Q: What surface does this 88-residue minibinder cover on its target, a carboxypeptidase regulatory-like domain-containing protein from Bacteroidota?

The target is MKKYIIYSLLLSLFLCSCKKNELGGKAEIKGQVKHHTKVIANATVYIKFNAKEFPGTDVSLYNDKVTADANGNYTIKCYKGDYYLYAVGTDVDVPPPSIVKGGAPISVRNKEVVEAELAVTE

The starting binder is ESLEEAKREIEEFIQKYRNYPEVREVAKLVEEYKDDEEILREIAEIIRENADEETPEEYAKEVRDDAIFQVYNMREARGEPPSSSQYQ

Predicted structure:
């Protein structure tokens, strides 16, 4: 009895976490991270809310992030608004450290699905 | 949209759906920002844009969630902190 109450309280603490500035909603941004014609697997796409211009390369400036899949495809569920997406990944055909990066501003209307390629370069 | 129109739309929404806890949260948000024209117009727009939700429960939840997100980001963009704890 007491043991199960303790586990239930711990579970409730994890489930009751409420964040105020979280990315959610029914609009969507999706596409690929590409270096020229090459998809960039597992790239990180950093997301700045309410931004029309490049925030910078310091990833702590961004509000959220998603990871592209093995085919370089990313998906972001979001509210309407203006976002700046900053992609960082690795291209093994680039000399070490093989880092490629790039970004784009994306504006999304309510419940819109926006398709956007994120072009990265050395 | 005029401020008067925005306030009427907000009040009609709150009165119609007041039995949902999400709408009571929106009402608190509206009262907190009752003198902020830009925020009130945004809340009214959110109410209009989500009116096509399949159920009143989903409508109330989407308006609450979108309003919290948009208001937070509008205040952040102005350089206004989202928390009053800075005055401790």
């Amino acid at each position: 009895m007491k043991k199960y109450i303790i586990y239930s309280l711990l579970l409730s603490l994890f489930l009751c976490s409420c964040k105020k500035n979280e990315l959610g909603g029914k609009a969507e941004i999706k596409g690929q991270v590409k270096h020229h014609t090459k998809v960039i697997a597992n790239a990180t796409v950093y997301i700045k809310f309410n931004a029309k211009e490049f925030p910078g390369t310091d990833v702590s400036l961004y509000n959220d992030k998603v990871t592209a899949d093995a085919n370089g495809n990313y998906t972001i569920k979001c509210y309407k608004g203006d976002y700046y997406l900053y992609a960082v990944g690795t291209d093994v055909d680039v000399p070490p450290p093989s880092i490629v990066k790039g970004g784009a501003p994306i504006s999304v209307r309510n419940k819109e699905v926006v398709e956007a390629e994120l072009a990265v370069t050395e | 949209e005029s401020l008067e129109e925005a306030k009427r739309e907000i009040e009609e929404f709150i009165q119609k759906y007041r039995n949902y806890p999400e709408v009571r949260e929106v009402a608190k948000l509206v009262e907190e920002y009752k003198d902020d024209e830009e925020i009130l117009r945004e809340i009214a727009e959110i109410i209009r844009e989500n009116a096509d939700e399949e159920t009143p429960e989903e409508y109330a939840k989407e308006v609450r969630d979108d309003a919290i997100f948009q208001v937070y980001n509008m205040r952040e963009a102005r350089g206004e902190p989202p928390s009053s704890s800075q005055y401790q």

A: A mostly loop-built patch rich in lysine and aromatics. Acidic residues in and after binder helix 3 pair with target K26, K80 and K111, while helix 4 lies across target N21, L23, F49, Y79 and Y83. All structures and binding outcomes here are computed, not measured.

Q: Each step mutates the parent, the best design so far. Is E49P/N73A predicted to bind more strongly or more weakly than the starting design?

A: More weakly, with no reliable bound structure. Binder E49 loses the carboxylate that pairs with target K80, and N73 the amide that hydrogen-bonds to target N21. Proline may also distort helix 3. Either mutation could be responsible.

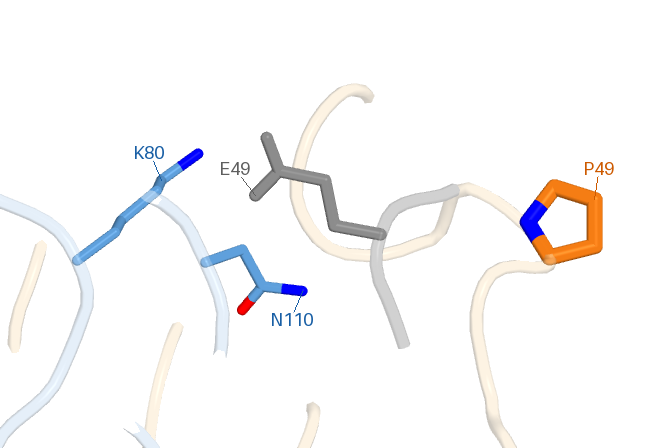
E49P overlaid on the parent's pose near target K80 and N110, with the old side chain gray, the new one orange and target residues blue. The close-ups each come from a single predicted structure, whose polar contacts are dashed; the text follows the consensus of the predictions, so the two can differ.

Q: How does D66F/E76A stack up against the parent?

A: Far behind in predicted binding, with no dependable pose. In helix 4, binder D66 rests against target Y79, while E76 only grazes target N63. A phenyl ring may crowd position 66, but the mutations are not separated.

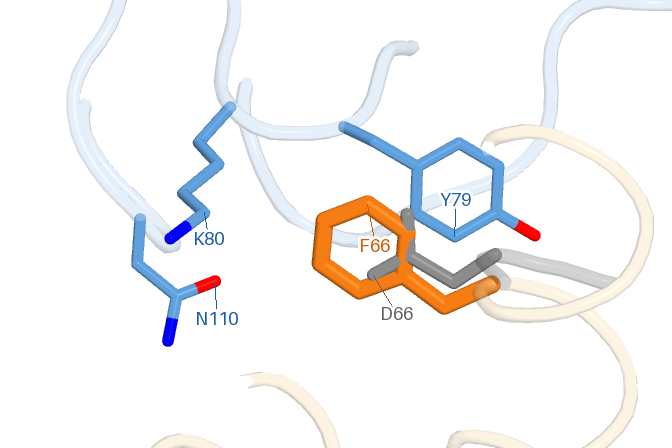
D66F with target Y79, K80 and N110.

Q: Would E49K/E62Q compromise the binder's hold?

A: Yes, severely, according to the prediction, which finds no clear placement. Binder E49's salt bridge to target K80 gives way to a likely repulsion, and binder position 62 loses its negative charge beside target K26. Both plausibly suit these lysines poorly.

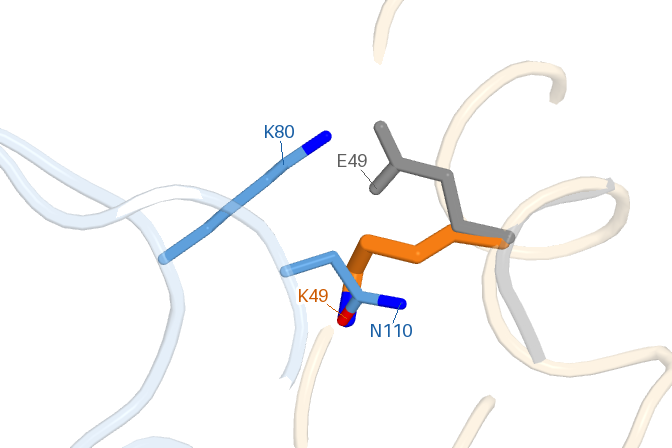
E49K overlaid on the parent's pose near target K80 and N110.

Q: Is binding worse or better with E54P/S83P?

A: Better, as modelled, and this becomes the parent. Both positions lie in binder loops and make no steady target contact before or after, so contacts do not explain the gain. Proline restricts the backbone and may steady one or both loops.

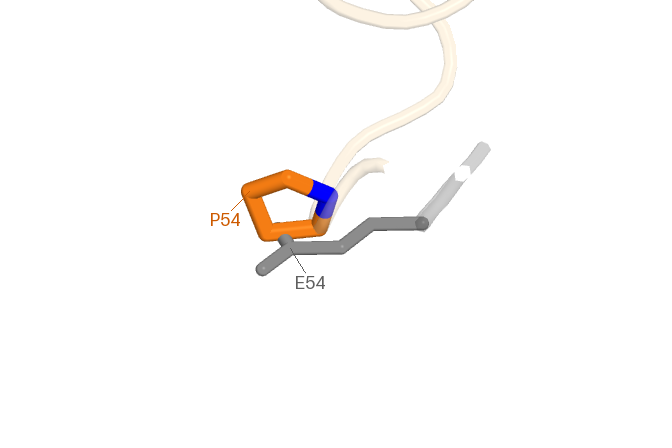
E54P, with no target residue close enough to draw.

Q: How would D65F change engagement with the target?

A: Predicted engagement weakens sharply, and the pose becomes uncertain. Binder D65 in helix 4 lies against target Y79. An aromatic neighbor does not guarantee room for another ring, and the small polar side chain presumably fits better.

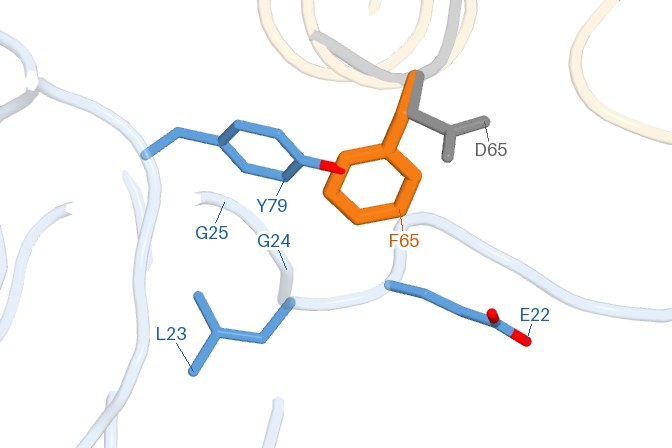
D65F overlaid on the parent's pose near target E22, L23, G24, G25 and Y79.

Q: How does E42D/N73H alter the interaction?

A: The computed interaction is greatly diminished. In binder helix 3, D42 loses the salt bridge to target K80, probably because aspartate is shorter. Binder H73 keeps the backbone hydrogen bond to target N50 and touches target F49, but gives up the bond to target N21. Binder D65 also leaves target Y79.

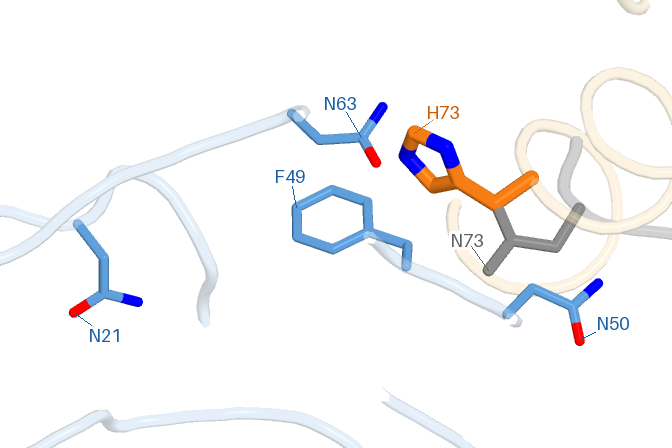
N73H with target N21, F49, N50 and N63.

Q: Is the binder with N50E stronger or weaker than the parent?

A: Much weaker in the prediction, with no trustworthy pose. The parent's N50, in helix 3, only brushes target K111, so its contacts explain little. A lysine nearby is apparently not reason enough to add an acid.

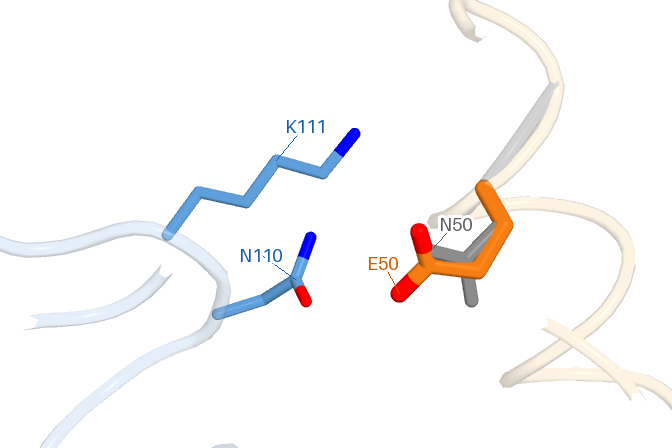
Binder N50E overlaid on the parent's pose near target N110 and K111.

Q: Where does Q70K/Y72E stand against the parent?

A: Far behind in modelled binding, and its placement is unresolved. In the parent's helix 4, Q70 hydrogen-bonds to the backbone of target K80 and Y72 leans on target N21. The mutations put a positive charge near that lysine and remove a broad ring, and either could hurt.

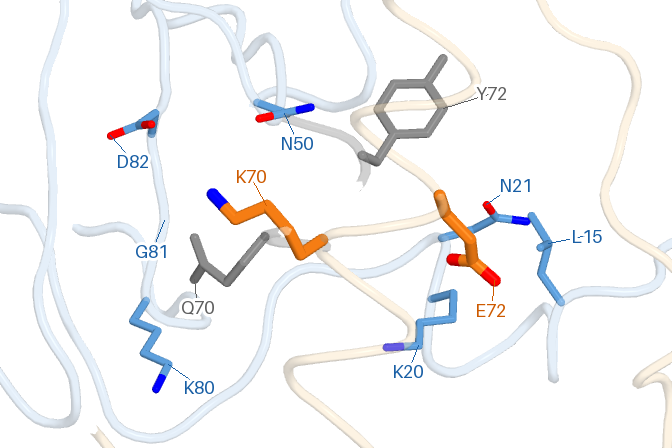
Q70K and Y72E with target residues including K20, N21, N50 and K80.

Q: Would D66N loosen the hold?

A: Unlikely; the predicted hold tightens greatly, and this becomes the parent. Binder N66 still rests against target Y79. Elsewhere, binder N50 gains a hydrogen bond to target N110, while Y72 gains one to the backbone of target K19 and contacts target K20. Removing the charge while keeping the size may ease partial burial and let the interface settle. Phenylalanine is also neutral, but much bulkier.

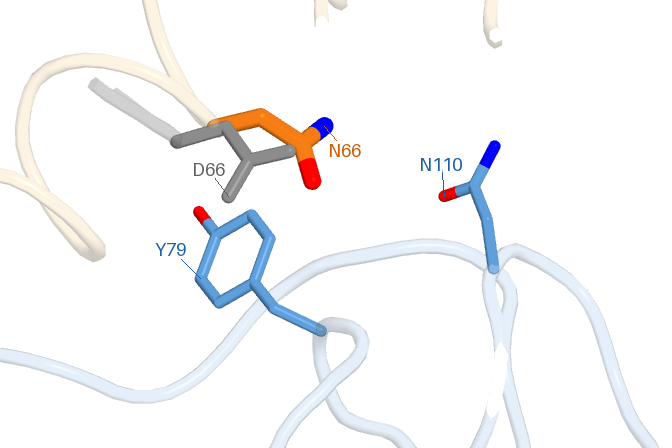
D66N with target Y79 and N110.

Q: Is binding to the target worse or better with E49A/F69N?

A: Far worse in the model. Binder A49 keeps its backbone hydrogen bond to target N110 but loses the salt bridge to target K80. The parent's F69, in helix 4, nestles among target N21, E22, L23, F49, Y79 and Y83. Asparagine there bonds to the E22 backbone but no longer reaches L23, F49 or Y83. The pose shifts, and binder E45 and Q70 lose their bonds to target K80. New hydrogen bonds from binder E76 apparently cannot compensate.

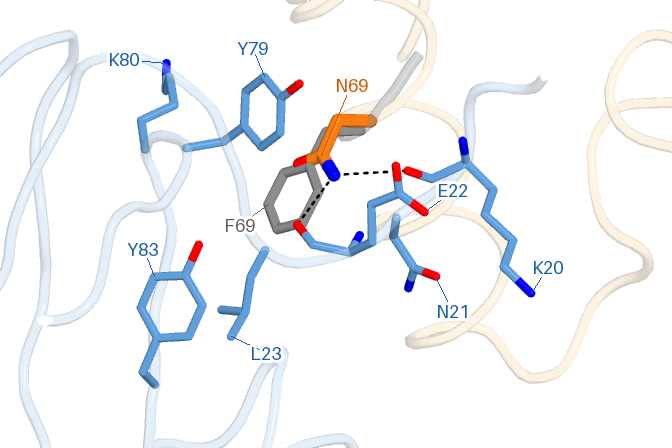
F69N with target residues including N21, E22, L23, Y79 and Y83.

Q: What does Q70M do to engagement?

A: It is predicted to weaken it greatly. Methionine is similar in size to glutamine but cannot donate the hydrogen bond to target K80's backbone, and it makes no steady contact. Binder F69 also loses target N21, and Y72 its bond to target K19. The amide seems to help position helix 4.

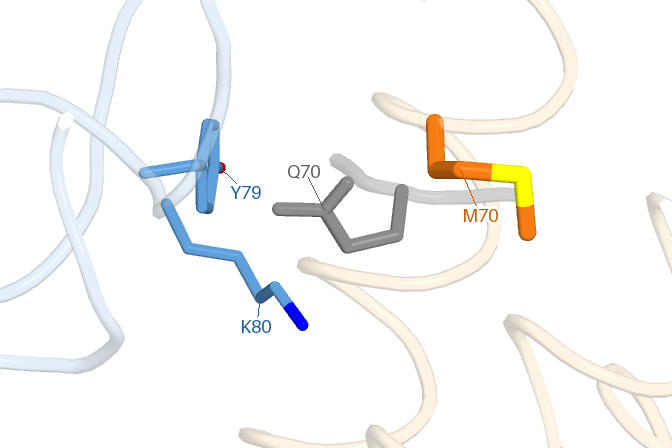
Q70M with target Y79 and K80.

Q: What happens to the interaction with Y72E/N73Q?

A: It is diminished in the prediction. Binder E72 keeps none of the tyrosine's contacts with target K19, K20 and N21. Binder Q73 retains the backbone bond to target N50 and touches target F49 but, like histidine earlier, misses the bond to target N21. Binder F69 also slips off target N21 and E22, suggesting that these neighbors support each other.

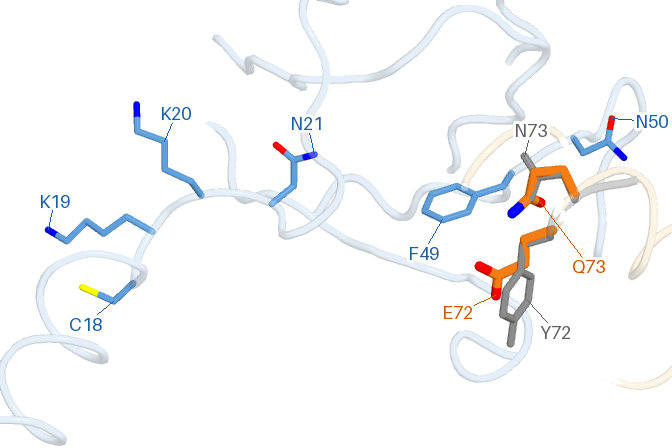
N73Q and Y72E with target residues including K19, K20, N21, F49 and N50.

Q: Is the binder stronger or weaker with N50D?

A: Much weaker, as computed. Its N50 hydrogen-bonds to target N110, whereas aspartate only skims target N110 and K111. Binder E49, E62 and D65 lose contacts with target N110, K26 and Y79 respectively. The shape is nearly unchanged, so the added charge or missing hydrogen-bond donor is the likely cause.

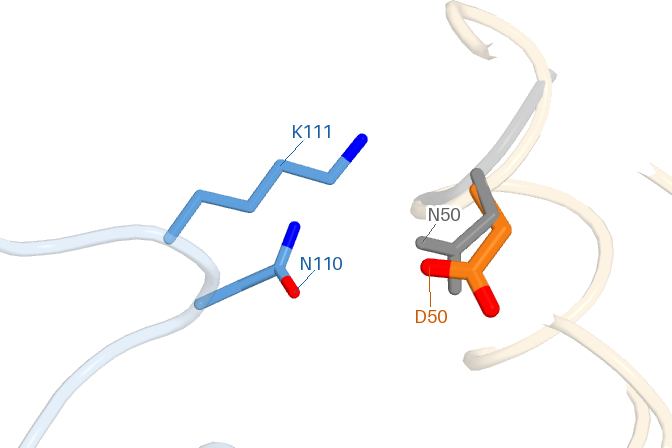
Binder N50D near target N110 and K111, with the parent overlaid on the new pose.

Q: How does the binder with N50H compare with the parent?

A: Far behind in predicted binding. Histidine keeps a hydrogen bond to target N110, yet binder E49 loses its backbone bond to that residue, F69 leaves target L23 and Y72 leaves target K20. The ring may nudge the binder out of place. With the acids, this suggests that the position needs both small size and neutrality.

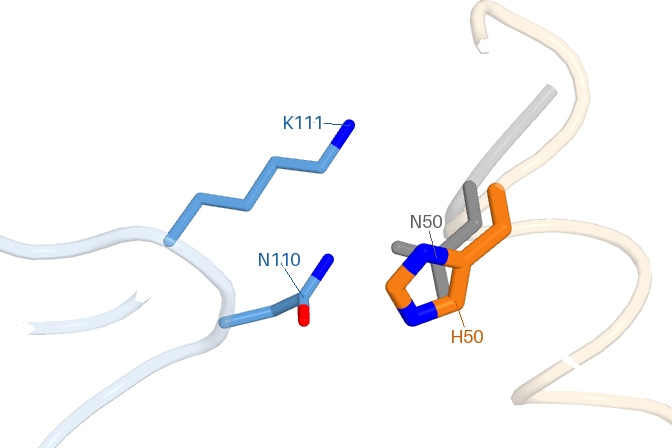
Binder N50H with target N110 and K111.

Q: Would E42L/N50P compromise the hold?

A: Yes, the modelled hold suffers badly. Binder L42 cannot form the salt bridge to target K80, and P50 trades the bond to target N110 for a backbone bond to target K111. The pose shifts. Binder D52 gains a salt bridge to target K26, but E49, E62 and D65 lose the same contacts as with N50D.

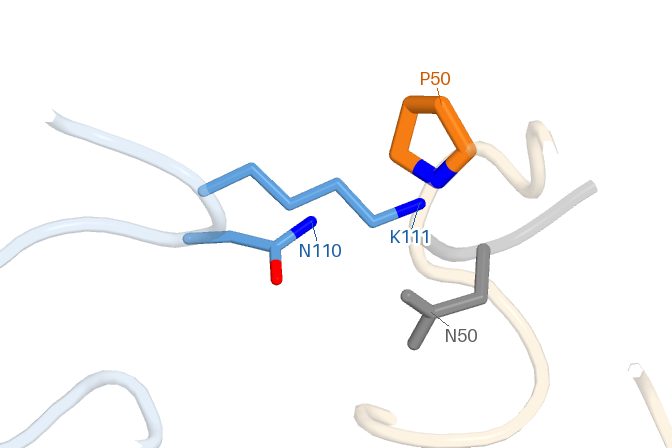
Binder N50P with target N110 and K111.

Q: Is binding worse or better with E45D?

A: Worse, in the prediction. Binder E45 in helix 3 forms a salt bridge with target K80, which aspartate hardly reaches. Binder Y72 also loses its bond to target K19. The charge is the same, so length appears to matter.

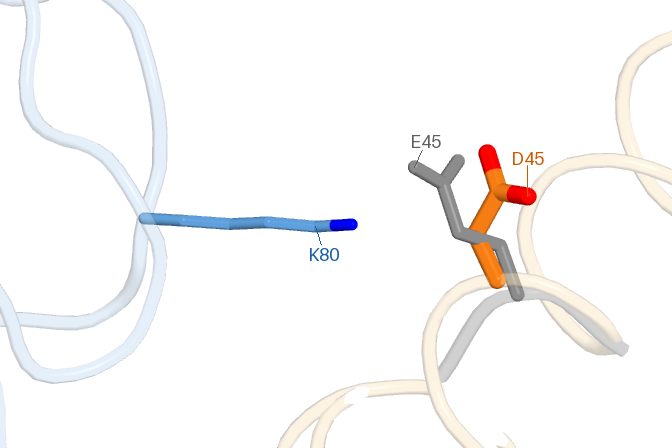
E45D with target K80.

Q: How does E62Y/F69V affect engagement?

A: Computed engagement weakens. Binder Y62 extends beyond the old contact with target K26 to target G25, Y79 and K111, and bonds to the K26 backbone. Binder V69, however, keeps only target Y79. Binder N50 and N66 gain hydrogen bonds, while E45, Y72 and P82 lose contacts. Losing the ring at 69 may outweigh the gains, though neither mutation is tested alone.

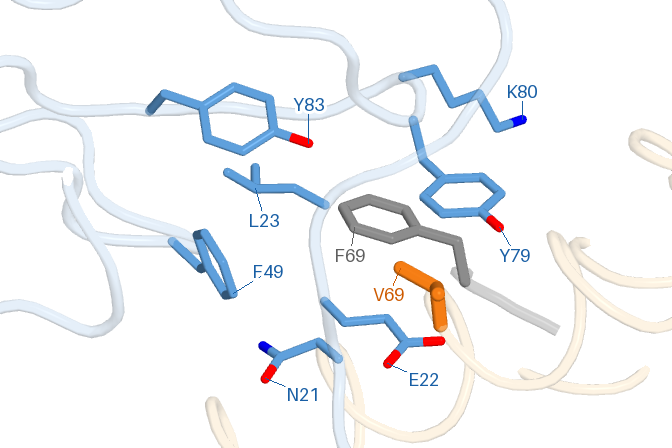
F69V with target residues including N21, L23, F49, Y79 and Y83.

Q: Which design comes out best overall?

A: The one carrying E54P/D66N/S83P. It is predicted to bind far better than the start, with a confidently modelled interface in which the binder's tail also meets target C18 and K19.

Its sequence is ESLEEAKREIEEFIQKYRNYPEVREVAKLVEEYKDDEEILREIAEIIRENADEPTPEEYAKEVRDNAIFQVYNMREARGEPPPSSQYQ

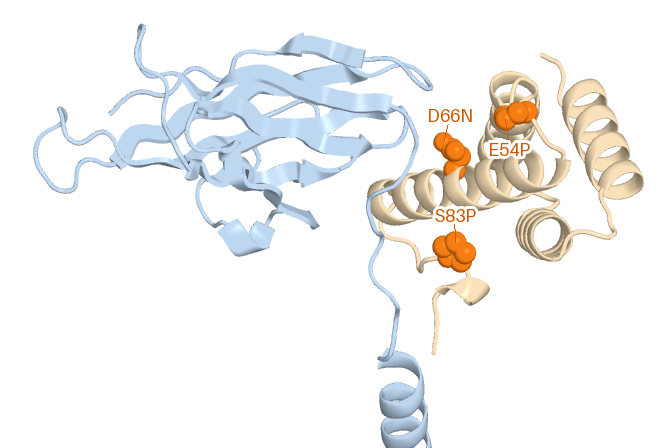
The final complex, with the target pale blue, the binder pale orange and the side chains changed by E54P/D66N/S83P as orange spheres.

Q: What does this target want from a binder?

A: The predictions favor glutamates at binder 42, 45 and 49 around target K80, with the acids at 52 and 53 beside target K111. They favor a large aromatic at binder 69 against target L23, F49, Y79 and Y83, and tyrosine at 72 along target K19 to N21. Neutral amides suit binder 50, 66, 70 and 73, facing target N110, Y79, K80 and N21 respectively. Support is clearest at 45, 50, 66 and 70, where mutations are tested alone. The paired loop prolines at 54 and 83 are also favored.

The predictions discourage shortening or removing the glutamates around target K80, putting acids or histidine at binder 50, adding a bulky ring at 65, dropping the amide at 70 and, less certainly, shrinking 69.